# Design review: a nanobody against ribosomal protein L18e

The target is L18e, a protein of the archaeal 50S ribosomal subunit. The site is mostly helical and rich in charged side chains, drawing on stretches near both ends of the chain. All structures and binding changes described here are computational predictions, not experimental observations.

Target sequence: MTLEHKNERLKELISSLKKQSLEQKTGLWKRIALELERPTRQHRVVNLSKIEHNVKDNDVIIVPGKVLSGGQLTKKVTIYAYQYSKSVADKLNGNVMDIEDAMKKYPNGKNLKIIG

Starting nanobody: QVQLVESGGGLVQAGGSLRLSCAASGRDVYLKYSGWFRQAPGKEREIVGAINELSGKTYYADSVRGRVTISRDYAQNTVYLQMNSLKPEDTAVYYCAASRKFIPRSRFIPERFDYWGQGTQVTVSS

Folding the sequences together gives this model.
């Protein structure tokens, strides 16, 4: 995906997050939008080990940035992220998804935890 | 796993209208794009239009711009293609397609779509 295509997705995601924050009258989506509006080099980068140490079984989390495969994740957790490596998807047997998927499944963002 | 089923195809006179439906089913149907392709005899499958499932933004091929509209019923998990002012050149098998991944506007090509319906025939008589 070229730089122009990456910027296109990011702009649409940010716009959608802000819209959903207003529609659902909740701050979670706006907070994520603000994190993603930061310059790309300032986006959160989170290894699996950081997730492991900050979650409990059955948590649903959102990373407003990139997830990397460093370390181990033994807890049963659902992860949504802006970006994640192929090795993360492989380690989690595909149990990592895009933020857009979280927005559809959890419209008001209740009980979602931001890690990063 | 997502299953897509098209309906609404048939025979229509030139200048007429037709609405195609695409019902999606399957576990956790979280699609990022839905779209319509068509394939005339002897030709390659081509984009008709697509909709971003989250934002509702639409894209239409130049050959059909102004004559078609894509809409979405989230409650019934159905995508519609309304076609107006039909021409004999619109005769084709129409396929609905869906993707779980972001697709740049310049890249609405068959290889970017993960799920496909079986197709429905549209025939526009002169």
């Amino acid at each position: 995906m070229t730089l122009e295509h990456k910027n296109e997705r990011l702009k649409e995601l940010i716009s959608s997050l802000k819209k959903q924050s207003l529609e659902q009258k909740t701050g979670l989506w706006k907070r994520i939008a603000l994190e993603l509006e930061r310059p790309t080099r300032q986006h959160r980068v989170v290894n699996l080990s950081k997730i492991e140490h900050n979650v409990k079984d059955n948590d649903v989390i959102i990373v407003p940035g990139k997830v990397l495969s460093g370390g181990q994740l033994t807890k049963k957790v659902t992860i949504y992220a802006y970006q994640y490596s192929k090795s993360v998807a492989d380690k989690l047997n595909g149990n990592v998804m895009d933020i857009e998927d979280a927005m559809k499944k959890y419209p008001n963002g209740k009980n979602l935890k931001i890690i990063g | 796993q997502v299953q897509l089923v098209e309906s609404g195809g048939g025979l229509v006179q030139a200048g007429g209208s037709l609405r195609l439906s695409c019902a999606a089913s399957g576990r956790d149907v979280y699609l990022k794009y839905s779209g319509w392709f068509r394939q005339a005899p002897g030709k390659e499958r081509e984009i008709v239009g697509a909709i971003n499932e989250l934002s509702g933004k639409t894209y239409y091929a130049d050959s059909v711009r102004g004559r078609v509209t894509i809409s979405r019923d989230y409650a019934q998990n159905t995508v519609y293609l309304q076609m107006n002012s039909l021409k004999p050149e619109d005769t084709a098998v129409y396929y609905c397609a869906a993707s779980r991944k972001f697709i740049p506007r310049s890249r609405f090509i068959p290889e970017r779509f993960d799920y496909w319906g079986q197709g429905t025939q549209v025939t526009v008589s002169s």

Residues are numbered sequentially along each chain, without an antibody numbering scheme. At the start, the binder's CDR3 lies against target Met1, His5, Glu8 and Arg9, while CDR1 meets target Asp98, Glu100, Asp101, Lys104 and Lys105. CDR2 spans these patches, reaching target Glu12, Ser16, Glu100 and Met103.

## 1. F102K

Binder Phe102, in CDR3, rests against target Met1, Glu8 and Arg9. With lysine in its place, the mutant scores far below the starting design and cannot be placed reliably on the target. Although acidic residues lie nearby, a flexible, charged chain is probably a poor substitute for a ring that can cover the hydrocarbon parts of these side chains.

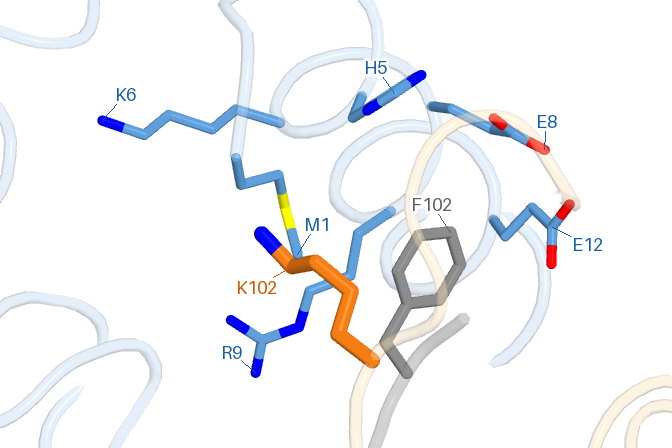
F102K laid onto the earlier pose, with the old side chain gray, the new one orange, and target Met1, His5, Glu8, Arg9 and Glu12 among the residues in blue. Throughout, dashed lines are the polar contacts of just the one model drawn; the discussion ignores those that don't recur across predictions.

## 2. Y30K/Y33V

In CDR1, binder Tyr30 lies against target Lys104 and Lys105, and binder Tyr33 grazes target Glu12. The mutant is predicted to bind far more weakly, with no dependable pose. A lysine facing target lysines may be repelled, but its effect cannot be separated from that of the valine.

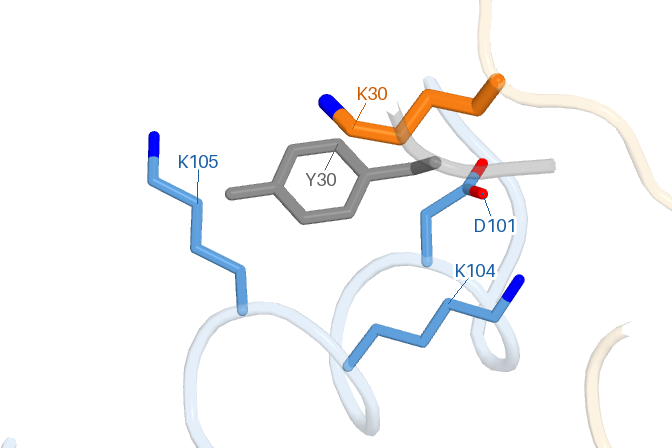
Y30K beside target Asp101, Lys104 and Lys105.

## 3. L31M/F102L/R107I

Binder Leu31 makes a backbone hydrogen bond to target Lys104, binder Phe102 covers target Met1, Glu8 and Arg9, and binder Arg107 leans on target His5. Together the edits are predicted to be very harmful, and the binding geometry becomes uncertain. Loss of the aromatic ring would fit the first mutant, though either other edit could contribute.

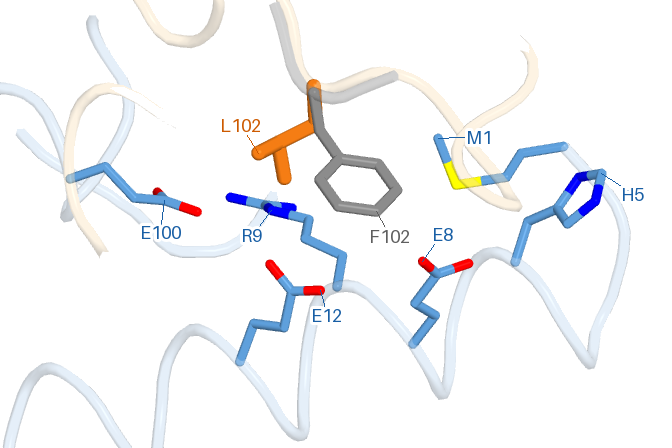
F102L laid onto the earlier pose, near target Met1, His5, Glu8, Arg9 and Glu12.

## 4. P104G

Binder Pro104 sits in CDR3 against target His5. The glycine mutant comes out far behind in the prediction and has no trustworthy placement. Proline restricts the backbone while glycine frees it, so the edit may remove both a contact surface and the loop's shape.

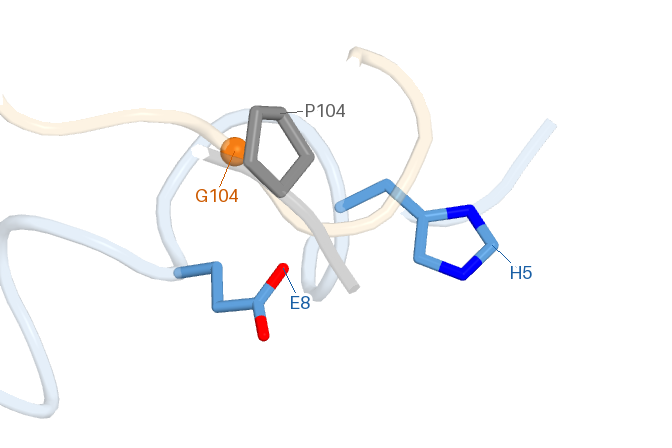
P104G beside target His5 and Glu8.

## 5. N52D/E53V/R107L

In CDR2, binder Asn52 hydrogen-bonds to target Glu12 and binder Glu53 brushes target Lys104; in CDR3, Arg107 contacts target His5. The modelled interface deteriorates sharply, leaving no reliable contacts to inspect. Aspartate next to target Glu12 suggests charge repulsion, although this mutant does not isolate it.

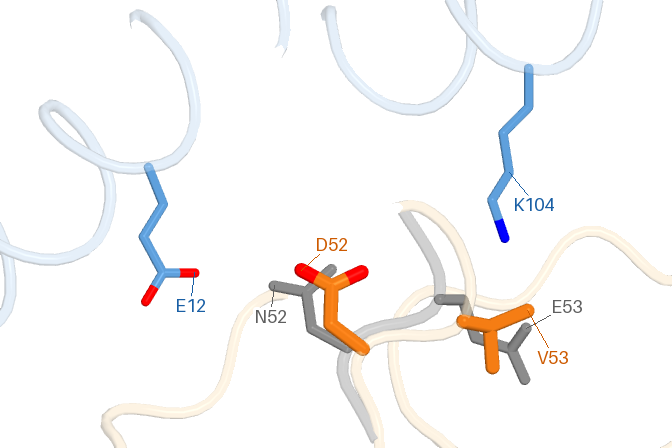
N52D/E53V laid onto the earlier pose, with target Glu12 and Lys104.

## 6. Y30F/F102W

Both edits exchange one aromatic residue for another: binder Tyr30 against target Lys104 and Lys105, and binder Phe102 against target Met1, Glu8 and Arg9. The mutant scores above the start and becomes the best design so far.

Binder Trp102 keeps the old contacts, extends to target His5 and Glu12, and hydrogen-bonds to Glu12, while binder Asn52 loses its bond to that residue. Binder Phe30 stays against target Lys105. Tryptophan's larger ring and NH donor plausibly explain the gain, but Y30F may share in it.

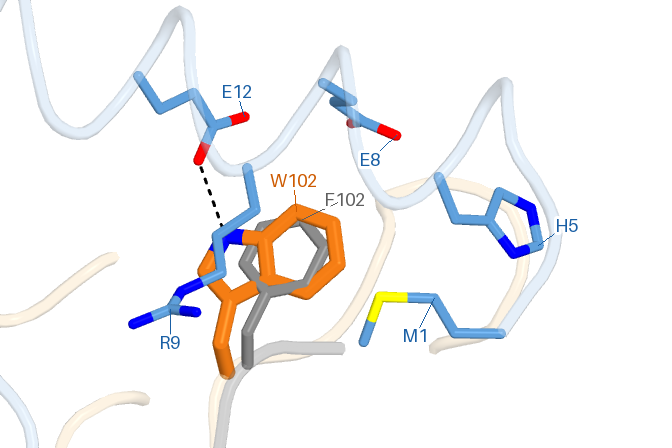
F102W among target Met1, His5, Glu8, Arg9 and Glu12.

## 7. D28Y/N52R

Binder Asp28, in CDR1, has no lasting contact with the target, and binder Asn52 now only skims target Glu12. This pair scores far below the best design so far and yields no convincing pose. Arginine should complement the nearby glutamates, so charge alone does not explain the result; it may lack room.

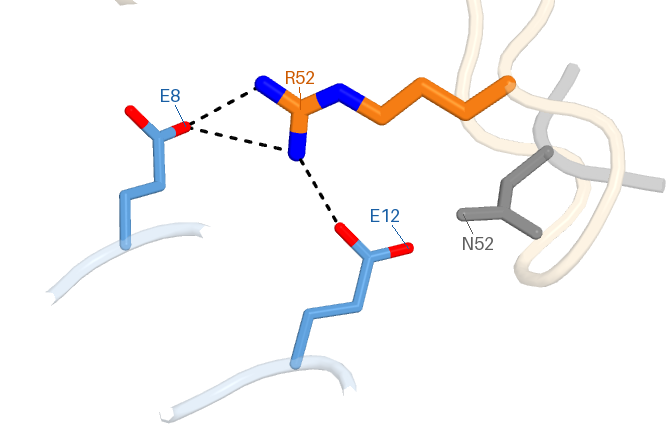
N52R beside target Glu8 and Glu12.

## 8. D28Y/Y33N/N52R

The same edits now come with a change to binder Tyr33, which, like binder Asn52, only lightly touches target Glu12. This mutant is predicted to bind more tightly than the best design so far, and all three edits are carried forward.

Binder Arg52 forms salt bridges with target Glu8 and Glu12 and lies against the latter. Binder Trp102 gives up its packing with target His5 and Glu12 but keeps its hydrogen bond. Neither Tyr28 nor Asn33 of the binder steadily touches the target, yet Y33N is the only difference from mutant 7. A likely reading is that the smaller residue lets the arginine reach the glutamates.

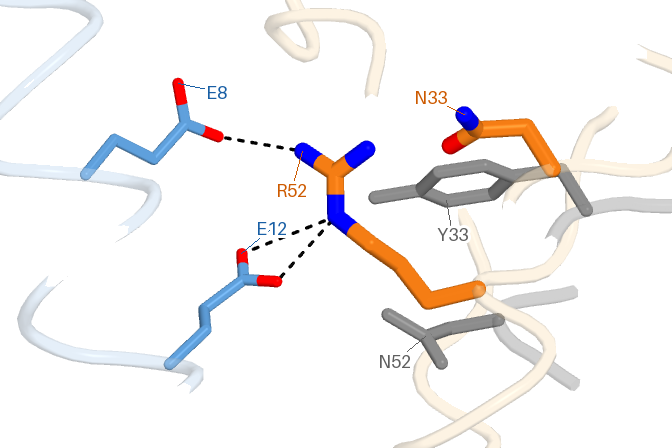
Y33N/N52R beside target Glu8 and Glu12.

## 9. F30R/W102Y/P104S

Binder Phe30 now rests on target Glu100, Asp101 and Lys104. Binder Trp102 covers target Met1, Glu8 and Arg9 and bonds to Glu12, while binder Pro104 meets target His5. The combination is predicted to be strongly harmful, and its placement is unresolved. Losing the proline echoes mutant 4, but any of the edits could be responsible.

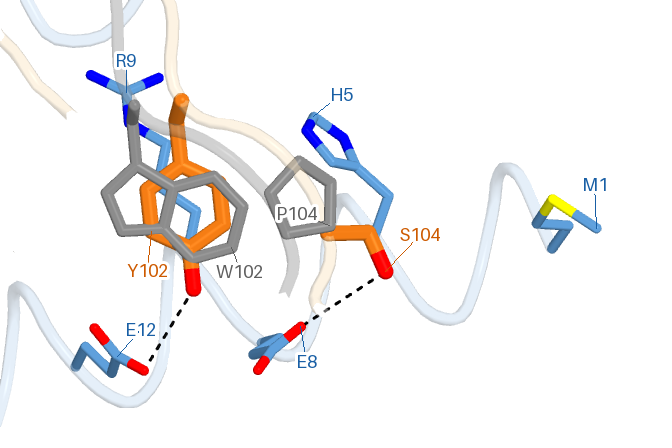
W102Y/P104S with target Met1, His5, Glu8, Arg9 and Glu12.

## 10. F30Y/E53N/R107N

Binder Phe30 contacts target Glu100, Asp101 and Lys104, whereas binder Glu53 and Arg107 just reach target Lys104 and His5, respectively. The mutant comes out behind in the prediction. Tyrosine preserves the ring's contacts, neither asparagine engages the target, and binder Trp102 loses its hydrogen bond to target Glu12. That indirect loss may account for some of the decline.

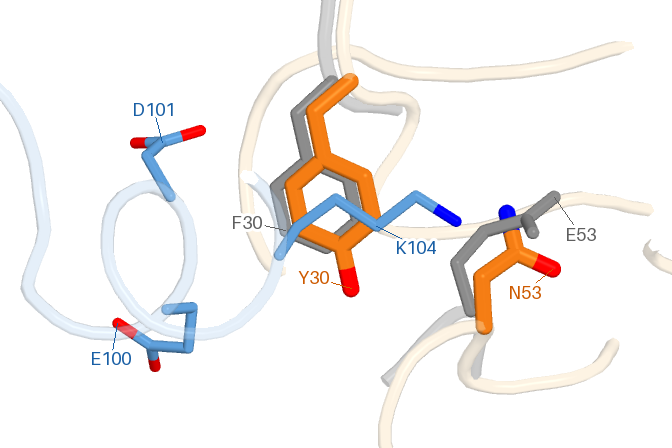
F30Y/E53N near target Glu100, Asp101 and Lys104.

## 11. Y28L/R105Q

Binder Tyr28 has no consistent target partner; binder Arg105 lies against target Glu8 and makes a backbone hydrogen bond to it. Predicted binding is essentially unchanged, and the edits are not kept.

Binder Gln105 retains the backbone bond without the packing. Binder Leu28 and Val29 gain backbone bonds to target Lys104, and Val29 settles against target Lys104 and Lys105 as binder Phe30 leaves the former. These gains and losses may cancel.

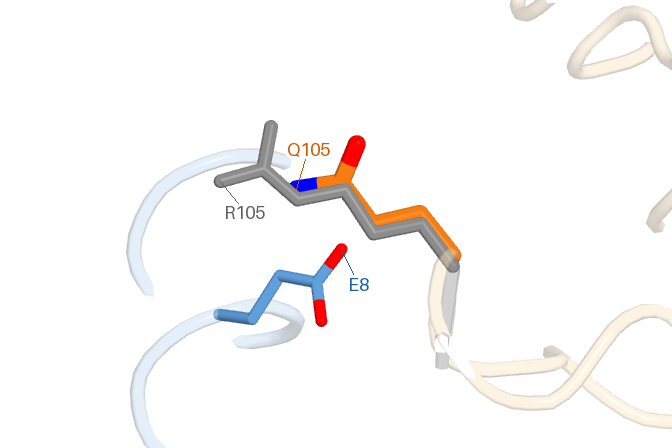
R105Q beside target Glu8.

## 12. F30G

This edit removes the binder ring that lies on target Glu100, Asp101 and Lys104. It is predicted to be harmless, scoring level with the best design so far, and is not adopted. Glycine scarcely reaches target Asp101, but binder Lys32 gains contact with target Glu100 and binder Glu53 forms a salt bridge with target Lys104. The neighbours appear to compensate.

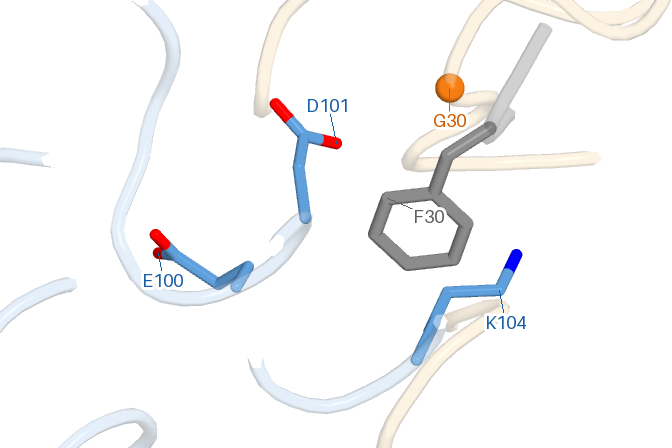
F30G near target Glu100, Asp101 and Lys104.

## 13. F30G/W102Y

The glycine edit is paired with replacement of binder Trp102, which contacts target Met1, Glu8, Arg9 and Glu12. The mutant is predicted to bind more weakly.

Binder Tyr102 hydrogen-bonds to target Glu8 and Glu12 and lies against them and Arg9, but no longer covers Met1. Because F30G alone is neutral, the loss points to W102Y, at least in this background. Tryptophan's broader surface may matter more than added hydrogen bonding.

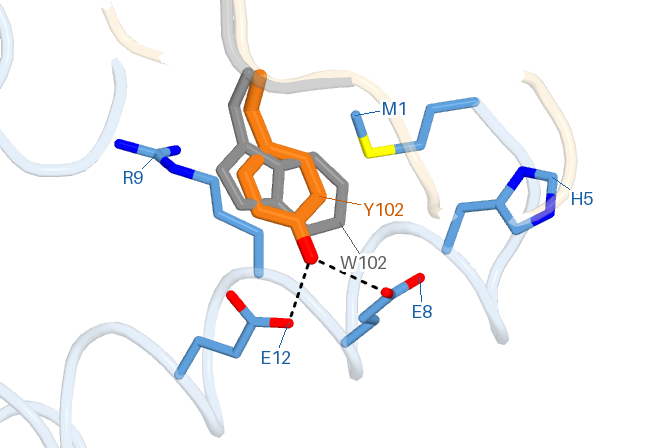
W102Y among target Met1, His5, Glu8, Arg9 and Glu12.

## 14. E53Q

Binder Glu53 makes only glancing contact with target Lys104, and glutamine keeps its size while removing its charge. The modelled interface improves, making this the best design so far.

Binder Gln53 itself has no stable target contact. Instead, binder Lys32 gains packing against target Glu100, and binder framework residue Tyr74 meets target Lys104 through packing and a backbone hydrogen bond. The benefit seems indirect, perhaps from less repulsion with a largely acidic site.

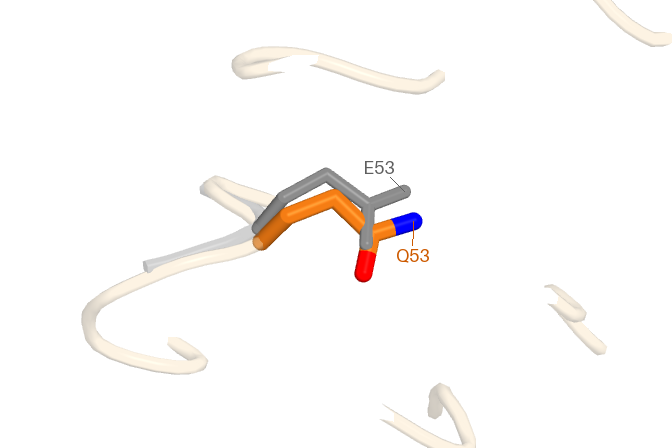
E53Q, with no target residue close enough to be drawn.

## 15. F30Y/K32D/Y59H

Binder Phe30 touches target Glu100 and Lys104. Binder Lys32 lies along target Asp98 and Glu100 and forms salt bridges with Asp98 and Asp101, while binder Tyr59, in CDR2, hydrogen-bonds to target Glu12. The mutant scores far below the best design so far.

Binder Tyr30 stays in contact, but binder Asp32 and His59 both disengage. Reversing a charge that faces aspartates is the likeliest cause, though the lost hydrogen bond may also matter.

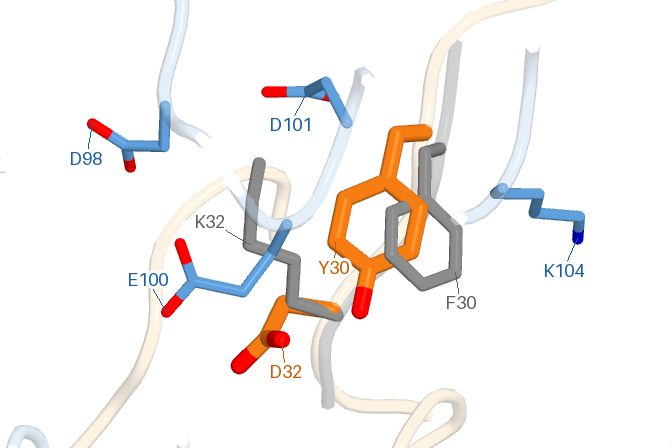
F30Y/K32D near target Asp98, Glu100, Asp101 and Lys104.

## 16. F30N

Binder Phe30, against target Glu100 and Lys104, becomes a small polar amide. The edit is predicted to be harmful. Binder Asn30 nevertheless hydrogen-bonds to target Asp101 and the backbone of target Glu100, and rests against Asp101 and Lys104. Since glycine is tolerated in an earlier background, ring loss may not be the whole explanation; the new bonds may fail to repay the cost of stripping water from polar groups.

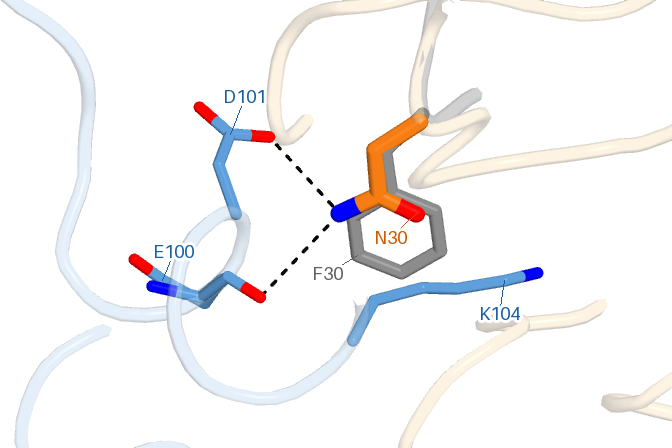
F30N near target Glu100, Asp101 and Lys104.

## The resulting design and what the target favors

The best design overall is mutant 14, carrying D28Y/Y30F/Y33N/N52R/E53Q/F102W. It scores far above the start, and its interface is predicted with confidence.

Final sequence: QVQLVESGGGLVQAGGSLRLSCAASGRYVFLKNSGWFRQAPGKEREIVGAIRQLSGKTYYADSVRGRVTISRDYAQNTVYLQMNSLKPEDTAVYYCAASRKWIPRSRFIPERFDYWGQGTQVTVSS

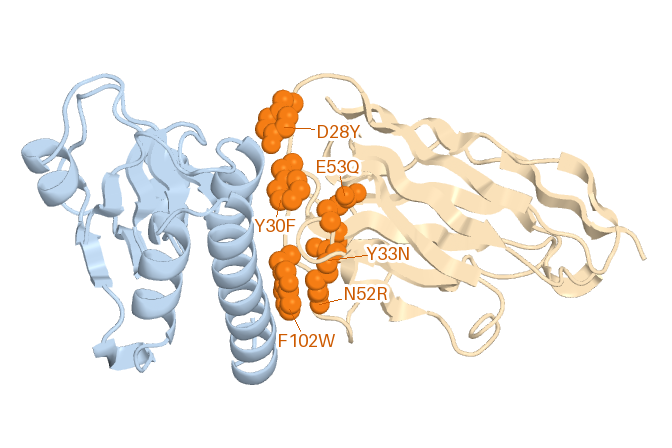
The final complex, with the target pale blue, the binder pale orange, and side chains that differ from the start as orange spheres.

The predictions favor a large aromatic residue at binder position 102, preferably tryptophan, covering target Glu8 and Arg9 and donating a hydrogen bond to Glu12. They also favor binder Pro104 against target His5, and positive charges placed at acidic pairs: binder Lys32 at target Asp98 and Asp101, and binder Arg52 at target Glu8 and Glu12. That arginine is favored with the smaller Asn33 in the binder, and neutral glutamine is preferred to glutamate at binder position 53.

Binder Leu54, Tyr59, Tyr74, Arg105, Ser106 and Arg107 supply further modelled contacts, though none is tested alone. Binder positions 28 and 105 tolerate a joint change, and position 30 accepts phenylalanine or glycine but fares worse with asparagine.

On the binder, the predictions argue against lysine or tyrosine at 102, glycine at 104, and Arg52 combined with Tyr33. Less directly, because those edits come with others, they discourage acidic residues at 32 and 52 and positive ones at 30.